Design review: a nanobody against a PadR family regulator

A phenylalanine on a helix, set among arginines and a lysine, marked the site on this target, a PadR family transcriptional regulator from the Patescibacteria group. Nothing was measured in a lab, and every structure and outcome here was computed.

Target sequence: MEPFERFKRLNTEGNLWIYILSLGKEEEICDKDIRRLIFEKFSFLPNVFLVKRVLYRLKRNEYIKIGKYKGERAYKTTEKGLRELEEMKRFCHKLLQKV

Starting nanobody: QVQLVESGGGLVQAGDSLRLSCAASGRTSSIVVMGWFRQAPGKERERVASIDTDDGETDYADSVKGRFTISRDNAKRTLYLQMNTLKPEDTAVYYCAAFDGDDEDYWGQGTQVTVSS

Predicted structure:
């Protein structure tokens, strides 16, 4: 596998939490819409098992909260989740300035 | 707290069909997703198919699309994998898996599928 292809895999499916936190930062996201929205915004399609696993682990560690909006199961990113996302962005920004 | 038992594996010839079953018992109401995984000798375990236990959304590995179908019965305690047009490359131990949204992954013991040419 070429180095850049490996990088893309590790930083799309391998770091799915980034994209779940990003989707839920401004508004509630229906669970049914997660895979479609990731595809539309980030151009990759994670599998169902992976999405559920990551979503509920983020919930368990309080990076998101899951509830109901308009009768549908939905999540929103918590303040803790927002801080984690911002730390990741700062880290990546520093690295990119040096390469 | 969840037990998964696979059955339906065996020795078949290329082109044959086979249906795997996975009986789930215990505290199954908290399961949020189920799937089939497989592991061939000397290879890593790979996802074959997944199903969301709430809305029924499915997905498949590219290598099995159009040939395999994942499903659950109405009682939602048995998971199936219908495998059509089997190839020697499908030879593996097949595992049923479930994820409990509050805790852990659960795995069955596996069932051997062997496809001879």
């Amino acid at each position: 596998m070429e180095p850049f292809e490996r990088f893309k895999r590790l930083n799309t499916e391998g770091n799915l939490w980034i994209y779940i936190l990003s989707l839920g930062k401004e508004e509630e996201i229906c669970d049914k819409d997660i895979r479609r929205l990731i595809f539309e915004k980030f151009s990759f399609l994670p599998n169902v098992f992976l999405v559920k696993r990551v979503l509920y682990r983020l919930k368990r560690n309080e990076y998101i909260k899951i509830g109901k909006y308009k009768g549908e199961r939905a999540y929103k990113t918590t303040e803790k989740g927002l801080r984690e996302l911002e730390e990741m962005k700062r880290f990546c920004h520093k690295l990119l300035q040096k390469v | 707290q969840v037990q998964l038992v696979e059955s339906g594996g065996g020795l078949v010839q290329a082109g044959d069909s086979l249906r795997l079953s996975c009986a789930a018992s215990g505290r199954t109401s908290s399961i949020v997703v189920m799937g089939w995984f497989r592991q061939a000798p000397g290879k890593e375990r790979e996802r074959v198919a997944s199903i969301d236990t709430d809305d029924g959304e499915t997905d498949y590995a590219d290598s099995v699309k159009g040939r395999f179908t994942i499903s659950r019965d109405n009682a939602k305690r048995t998971l199936y994998l219908q495998m059509n047009t089997l190839k020697p490359e499908d030879t593996a131990v097949y595992y049923c898996a479930a994820f409990d949204g509050d805790d852990e992954d659960y795995w069955g013991q596996g069932t051997q599928v062997t496809v001879s040419s």

Numbering ran sequentially along each chain, without an antibody scheme. At the start, that phenylalanine, target F49, lay against binder V33, F37, S50, A97 and F99. Binder D52, E57 and D105 formed salt bridges with nearby basic residues. Each candidate was made from the best design so far, the incumbent, and compared with it. All mutations were in the binder.

1. V33→P changed a CDR1 residue that rested on target V48, F49 and K52, and G101→R a CDR3 residue that grazed target Y56. The pair rendered the binder far less sticky in the prediction, and no reliable complex emerged. Proline may have distorted the backbone, or arginine may have been repelled by the basic surface.

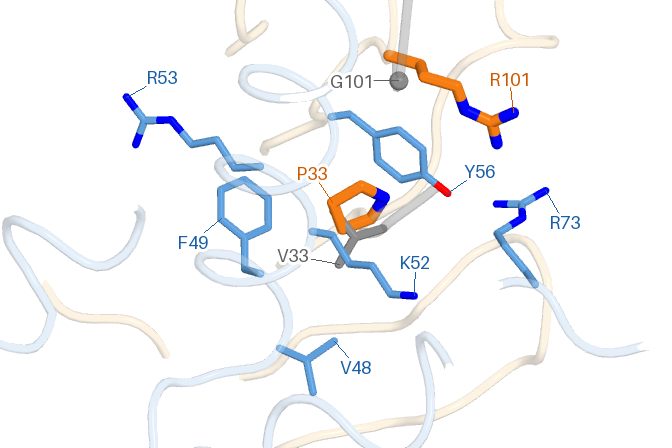
V33→P and G101→R near target V48, F49, K52 and Y56, with old side chains gray, new ones orange and target residues blue. The close-ups each come from a single predicted structure, whose polar contacts are dashed; the description keeps to bonds found in a majority of the models.

2. G35→D added an acid at a CDR1 position that only brushed target F49. It appeared to compromise predicted binding severely, leaving the binder without a dependable placement. Glycine probably left room for the ring, where a buried charge would be costly.

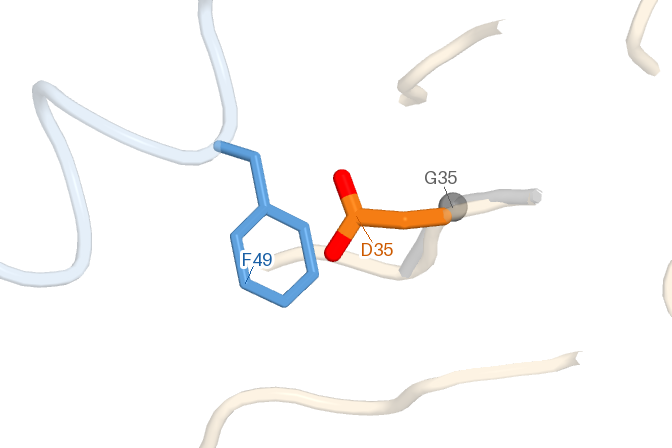
G35→D beside target F49, overlaid on the earlier design's pose.

3. D100→A removed a CDR3 acid that had no lasting contact with the target. Predicted affinity rose, and this candidate became the incumbent. A100 made no steady contact either, but the backbones of binder G101 and D103 gained hydrogen bonds to target R60 and R57 respectively, and D103 formed a salt bridge with R60. The benefit was probably indirect, through how the loop settled.

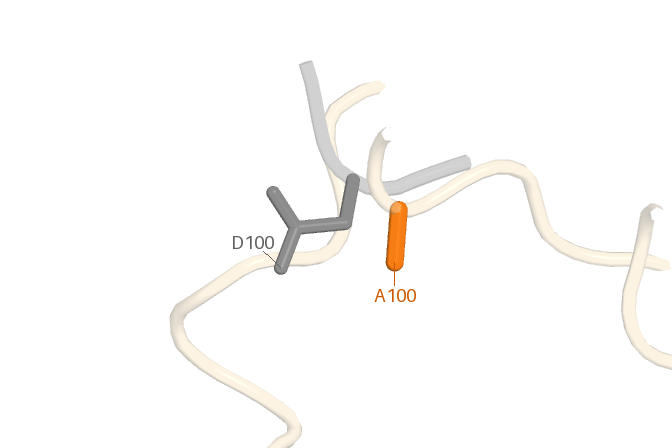
D100→A, with no target residue near enough to be drawn.

4. M34→L in CDR1 and S50→K in CDR2 changed two neighbors of target F49, the methionine skimming it and the serine lying against it. By the model's reckoning, this was a far weaker binder than the incumbent, with no settled position on the target. A long, charged lysine beside the ring was a plausible cause, though the leucine may have contributed.

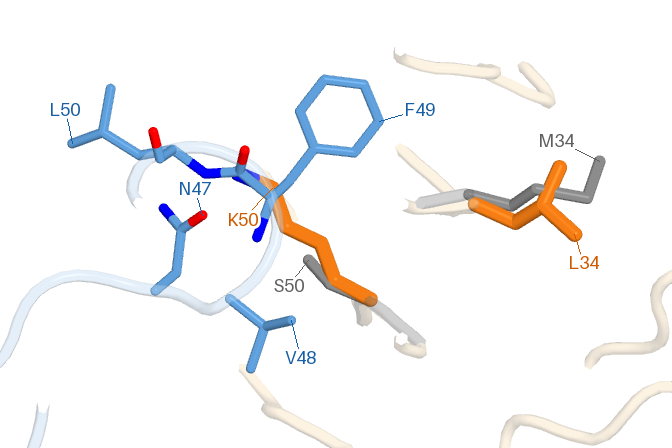
S50→K and M34→L near target N47, V48 and F49, overlaid on the earlier pose.

5. E57→R reversed a CDR2 charge that paired with target R35 and lay against V48. F99→H replaced the CDR3 ring that contacted target F49, R53 and Y56. With both in place, the target was predicted to be engaged far worse, and no trustworthy complex formed. Arginine facing arginine would repel, and histidine offered a smaller, more polar ring, so either could have been responsible.

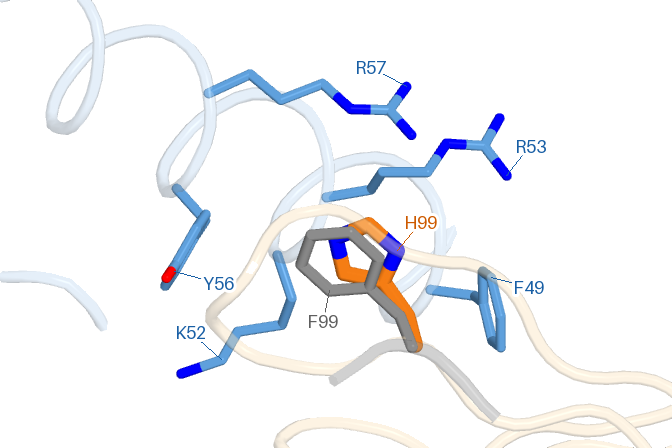
F99→H among target F49, R53, Y56 and R57, overlaid on the earlier pose.

6. V33→M lengthened the side chain against target V48, F49 and K52, while M34→V shortened its neighbor at the edge of F49. The binder was predicted to bind much less tightly, and its placement became uncertain. Compact valine may have fitted a space that methionine overfilled, although the change at 34 could also have disturbed the fold.

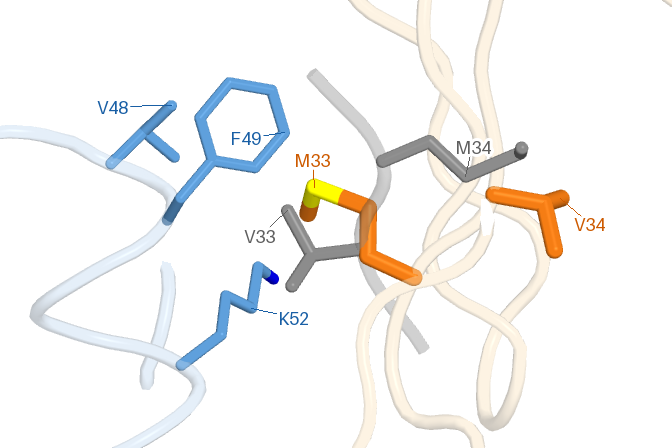
V33→M and M34→V near target V48, F49 and K52.

7. A98→Q enlarged a CDR3 residue in slight contact with target F49. D103→S changed the residue that formed a salt bridge with target R60 and a backbone hydrogen bond with R57. The modelled binder became much less sticky, with no credible docking. Serine could not keep the salt bridge, and glutamine may have crowded the base of the loop.

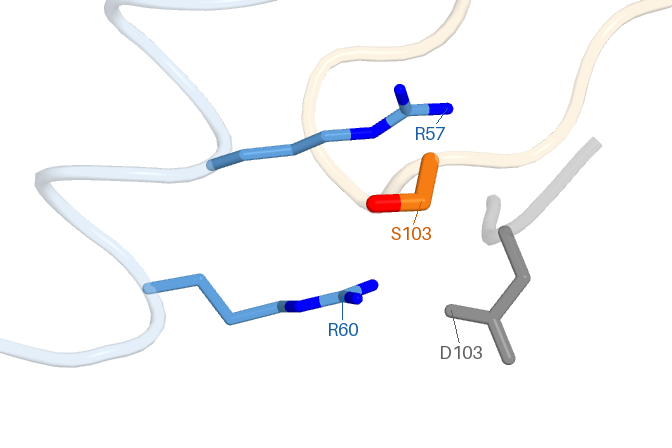
D103→S near target R57 and R60, overlaid on the earlier pose.

8. F99→Y added a hydroxyl to the ring against target F49, R53 and Y56, and G101→D added an acid where the backbone bonded to target R60. The pair appeared neutral for predicted binding, and the incumbent stayed. Y99 kept the ring's contacts and reached R57, while D101 kept the backbone bond. Binder D103 shifted its salt bridge from R60 to R57. Tyrosine seemed tolerable, presumably because it preserved a large aromatic face.

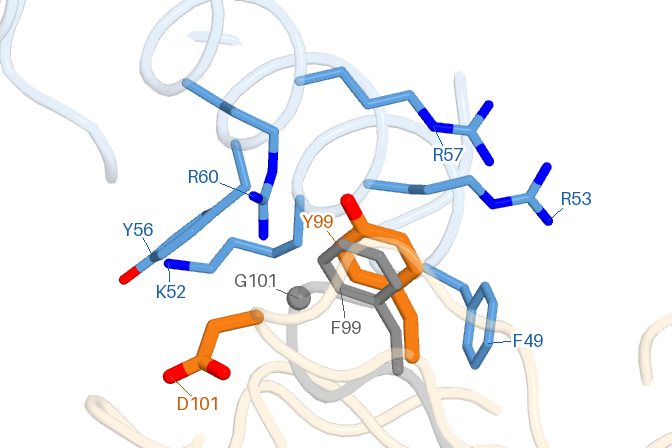
F99→Y and G101→D near target F49, R53, Y56, R57 and R60.

9. V33→M again replaced the valine on target V48, F49 and K52, now with G101→F at the glycine bonded to target R60. Predicted affinity fell steeply, and the model could not place the binder with confidence. Both candidates carrying M33 had now fared badly, which suggested a size limit there, but neither tested it alone.

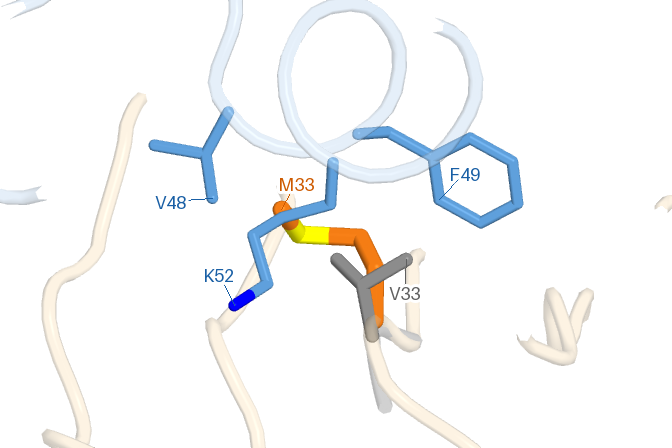
V33→M against target V48, F49 and K52, overlaid on the earlier pose.

10. V32→I extended a CDR1 residue that, in the incumbent, only grazed target K52. T53→A trimmed a CDR2 residue with no stable target contact. The model reckoned this a stronger binder, and both mutations were carried forward. I32 lay against target K52 and Y56, while A53 still made no steady contact. The extra carbon may have filled a gap between the lysine's chain and the tyrosine ring, though its effect could not be separated from that of A53.

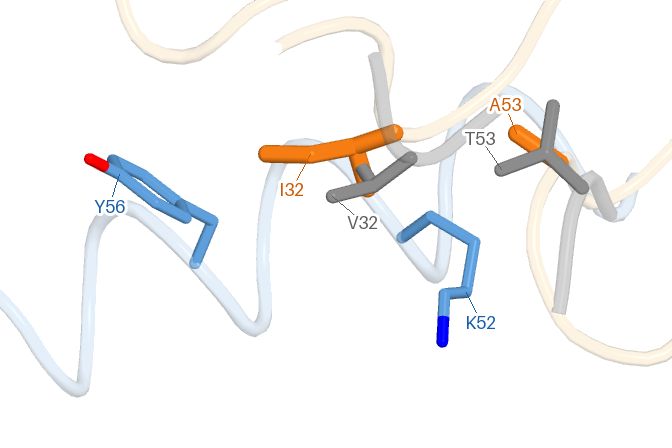
V32→I and T53→A, with target K52 and Y56.

11. G35→M put bulk at the glycine skirting target F49, and D52→K reversed the CDR2 acid that paired with target K52. The target was engaged far worse in the prediction, which yielded no convincing complex. A salt bridge had been exchanged for two facing lysines, and methionine, like aspartate before it, may have taken space that F49 needed.

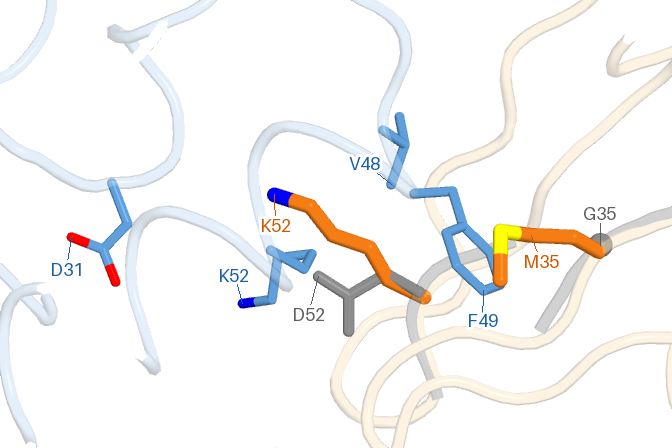
D52→K and G35→M near target V48, F49 and K52, overlaid on the earlier pose.

12. D59→Y replaced a CDR2 acid that touched target N47 and V48 and hydrogen-bonded to the V48 backbone. G101→H changed the glycine bonded to target R60. The binder was expected to bind far less tightly, and no firm arrangement was found. Tyrosine probably could not reproduce aspartate's short reach to the backbone, but the histidine remained a possible cause.

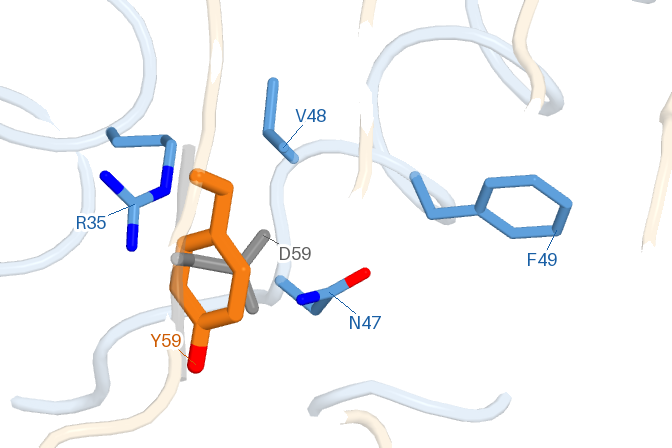
D59→Y near target R35, N47, V48 and F49.

13. S50→I enlarged the serine against target V48 and F49. D105→T neutralized the CDR3 acid that lay against target F49 and formed a salt bridge with R53. The pair made the modelled binder less sticky. I50 additionally reached N47, and T105 held R53 by a hydrogen bond in place of the salt bridge. New salt bridges appeared elsewhere, but binder I32 lost target K52 and binder V33 lost target V48. The bulkier isoleucine or the missing charge may have unseated CDR1.

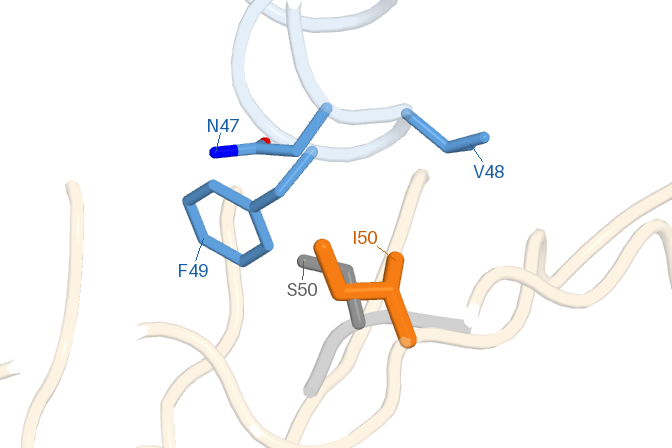
S50→I against target N47, V48 and F49.

14. A98→L enlarged the alanine at the margin of target F49, and D105→E lengthened the acid paired with target R53. Predicted binding appeared badly compromised, and the binder shifted on the target. L98 made no steady contact and E105 merely brushed R53. Binder V33 and S50 lost target V48, while binder D52 and D54 paired with target R73. Keeping the charge at 105 did not suffice, perhaps because its reach mattered or because leucine displaced the loop.

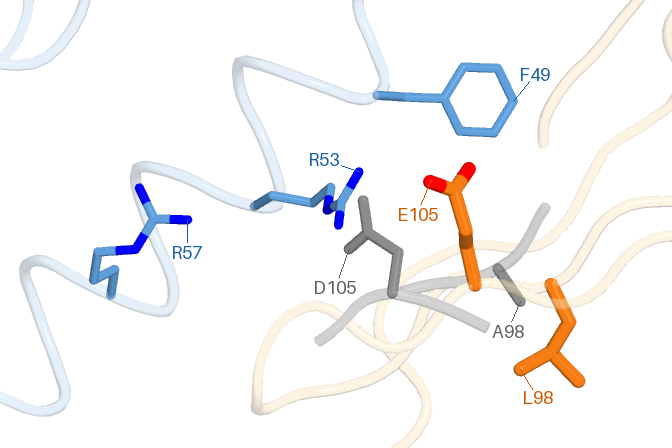
D105→E and A98→L near target F49, R53 and R57.

15. S50→M changed the serine on target V48 and F49, and D52→V removed the acid paired with target K52. Computed affinity dropped sharply, with no well-defined complex. Valine could not complement the lysine, and methionine may have crowded F49. Every larger residue tried at 50 had accompanied a loss, though always alongside another mutation.

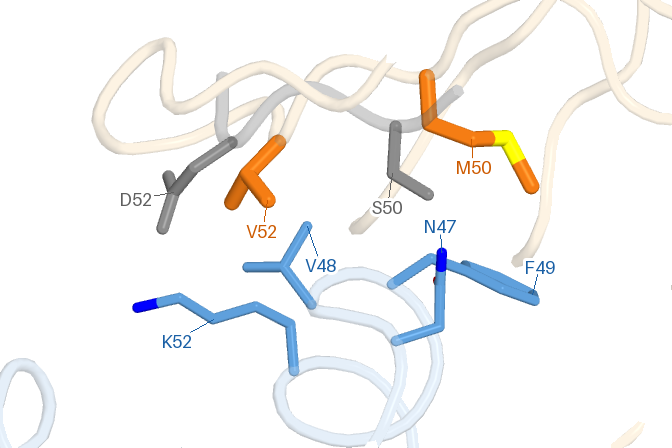
S50→M and D52→V near target V48, F49 and K52, overlaid on the earlier pose.

16. D55→S changed a CDR2 acid with no persistent target contact, and G101→D again replaced the glycine bonded to target R60. By the model's reckoning, this candidate bound more strongly, and it became the incumbent. S55 made no steady contact. D101 lay against target Y56 and bonded to it through its own backbone, while binder D103 gained contact with Y56 and a salt bridge with target R57. The loop probably sat better on the helix, but G101→D had earlier been part of a neutral pair, so the credit remained shared.

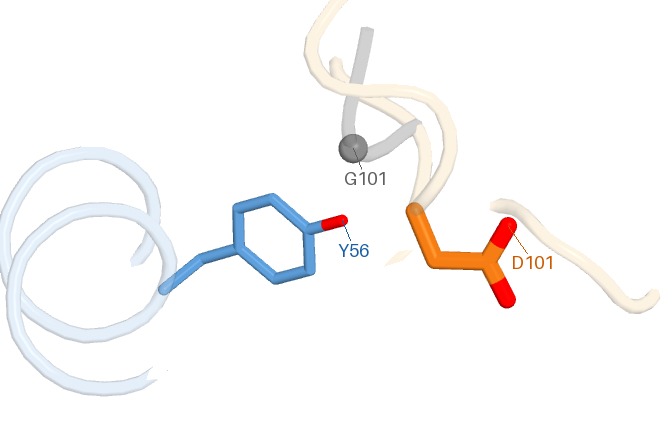
G101→D beside target Y56.

17. F99→I replaced the ring that now spanned target F49, R53, Y56 and R57. With this single mutation, the target was predicted to be engaged far worse. I99 kept F49 and R53 but reached neither Y56 nor R57, and binder D101 lost its backbone bond to Y56. Hydrophobicity alone was evidently not enough, and the position seemed to need a broad, flat ring.

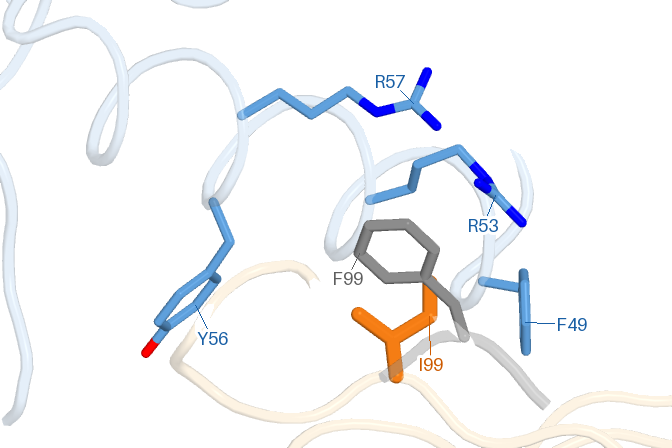
F99→I among target F49, R53, Y56 and R57.

18. D59→T changed the acid bonded to the backbone of target V48, and F99→R replaced the ring on target F49, R53, Y56 and R57. The binder was predicted to bind much less tightly and could not be reliably positioned. A positive charge between two target arginines was a likely liability, and threonine may also have missed the backbone bond.

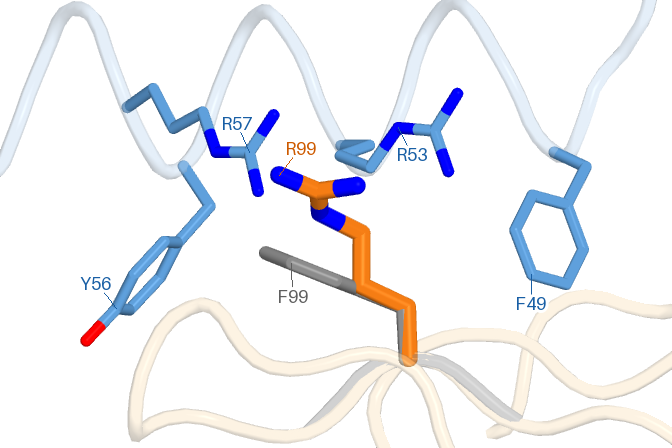
F99→R among target F49, R53, Y56 and R57, overlaid on the earlier pose.

19. D101→L replaced the acid that lay against and bonded to target Y56, and D105→S the acid paired with target R53. The pair left the binder far less sticky in the prediction. L101 still touched Y56 but lacked the backbone bond, S105 made no steady contact, and binder I32 lost Y56. Removing two acids from this basic face probably loosened the loop.

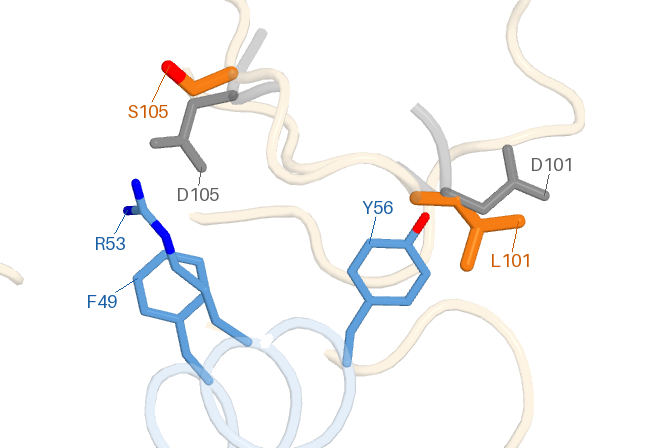
D101→L and D105→S near target F49, R53 and Y56.

The best design overall was candidate 16, carrying V32→I, T53→A, D55→S, D100→A and G101→D. It was predicted to bind far better than the starting nanobody, with a confidently modelled interface.

Final sequence: QVQLVESGGGLVQAGDSLRLSCAASGRTSSIIVMGWFRQAPGKERERVASIDADSGETDYADSVKGRFTISRDNAKRTLYLQMNTLKPEDTAVYYCAAFADDDEDYWGQGTQVTVSS

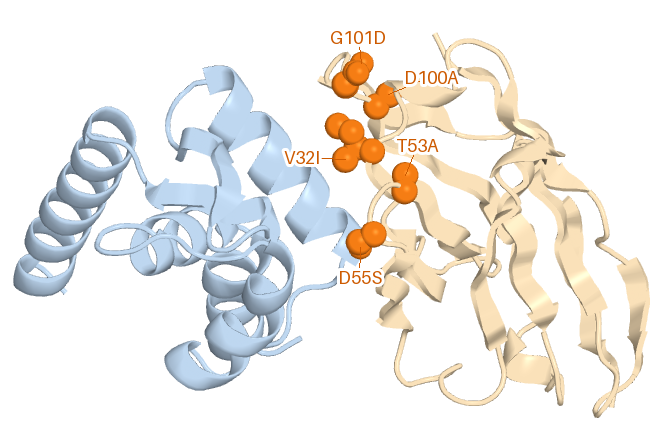
The whole final complex, with the target pale blue, the binder pale orange and the side chains that differ from the start as orange spheres.

The predictions favored a close-fitting pocket for target F49, lined by binder V33, F37, S50, A97 and F99. Position 99 had the most direct evidence, calling for a large aromatic ring, with phenylalanine retained and tyrosine apparently tolerated. Small residues were favored at binder 33, 35, 50 and 98, and isoleucine suited 32, against target K52 and Y56.

Around that pocket, the predictions favored acids with defined partners: binder D52 with target K52, binder E57 with target R35, binder D103 with target R57 and R60, and binder D105 with target R53. Binder D59 held the backbone of target V48, and binder D101 lay against target Y56. Acidity was not useful everywhere, since the unpaired aspartates at binder 55 and 100 were both replaced in improved candidates.

The changes to avoid were added positive charge at the interface, bulk or charge crowding target F49, large side chains at binder 101, and loss of the paired acids. Most of these cautions rested on double mutations, so they were less certain for any single position.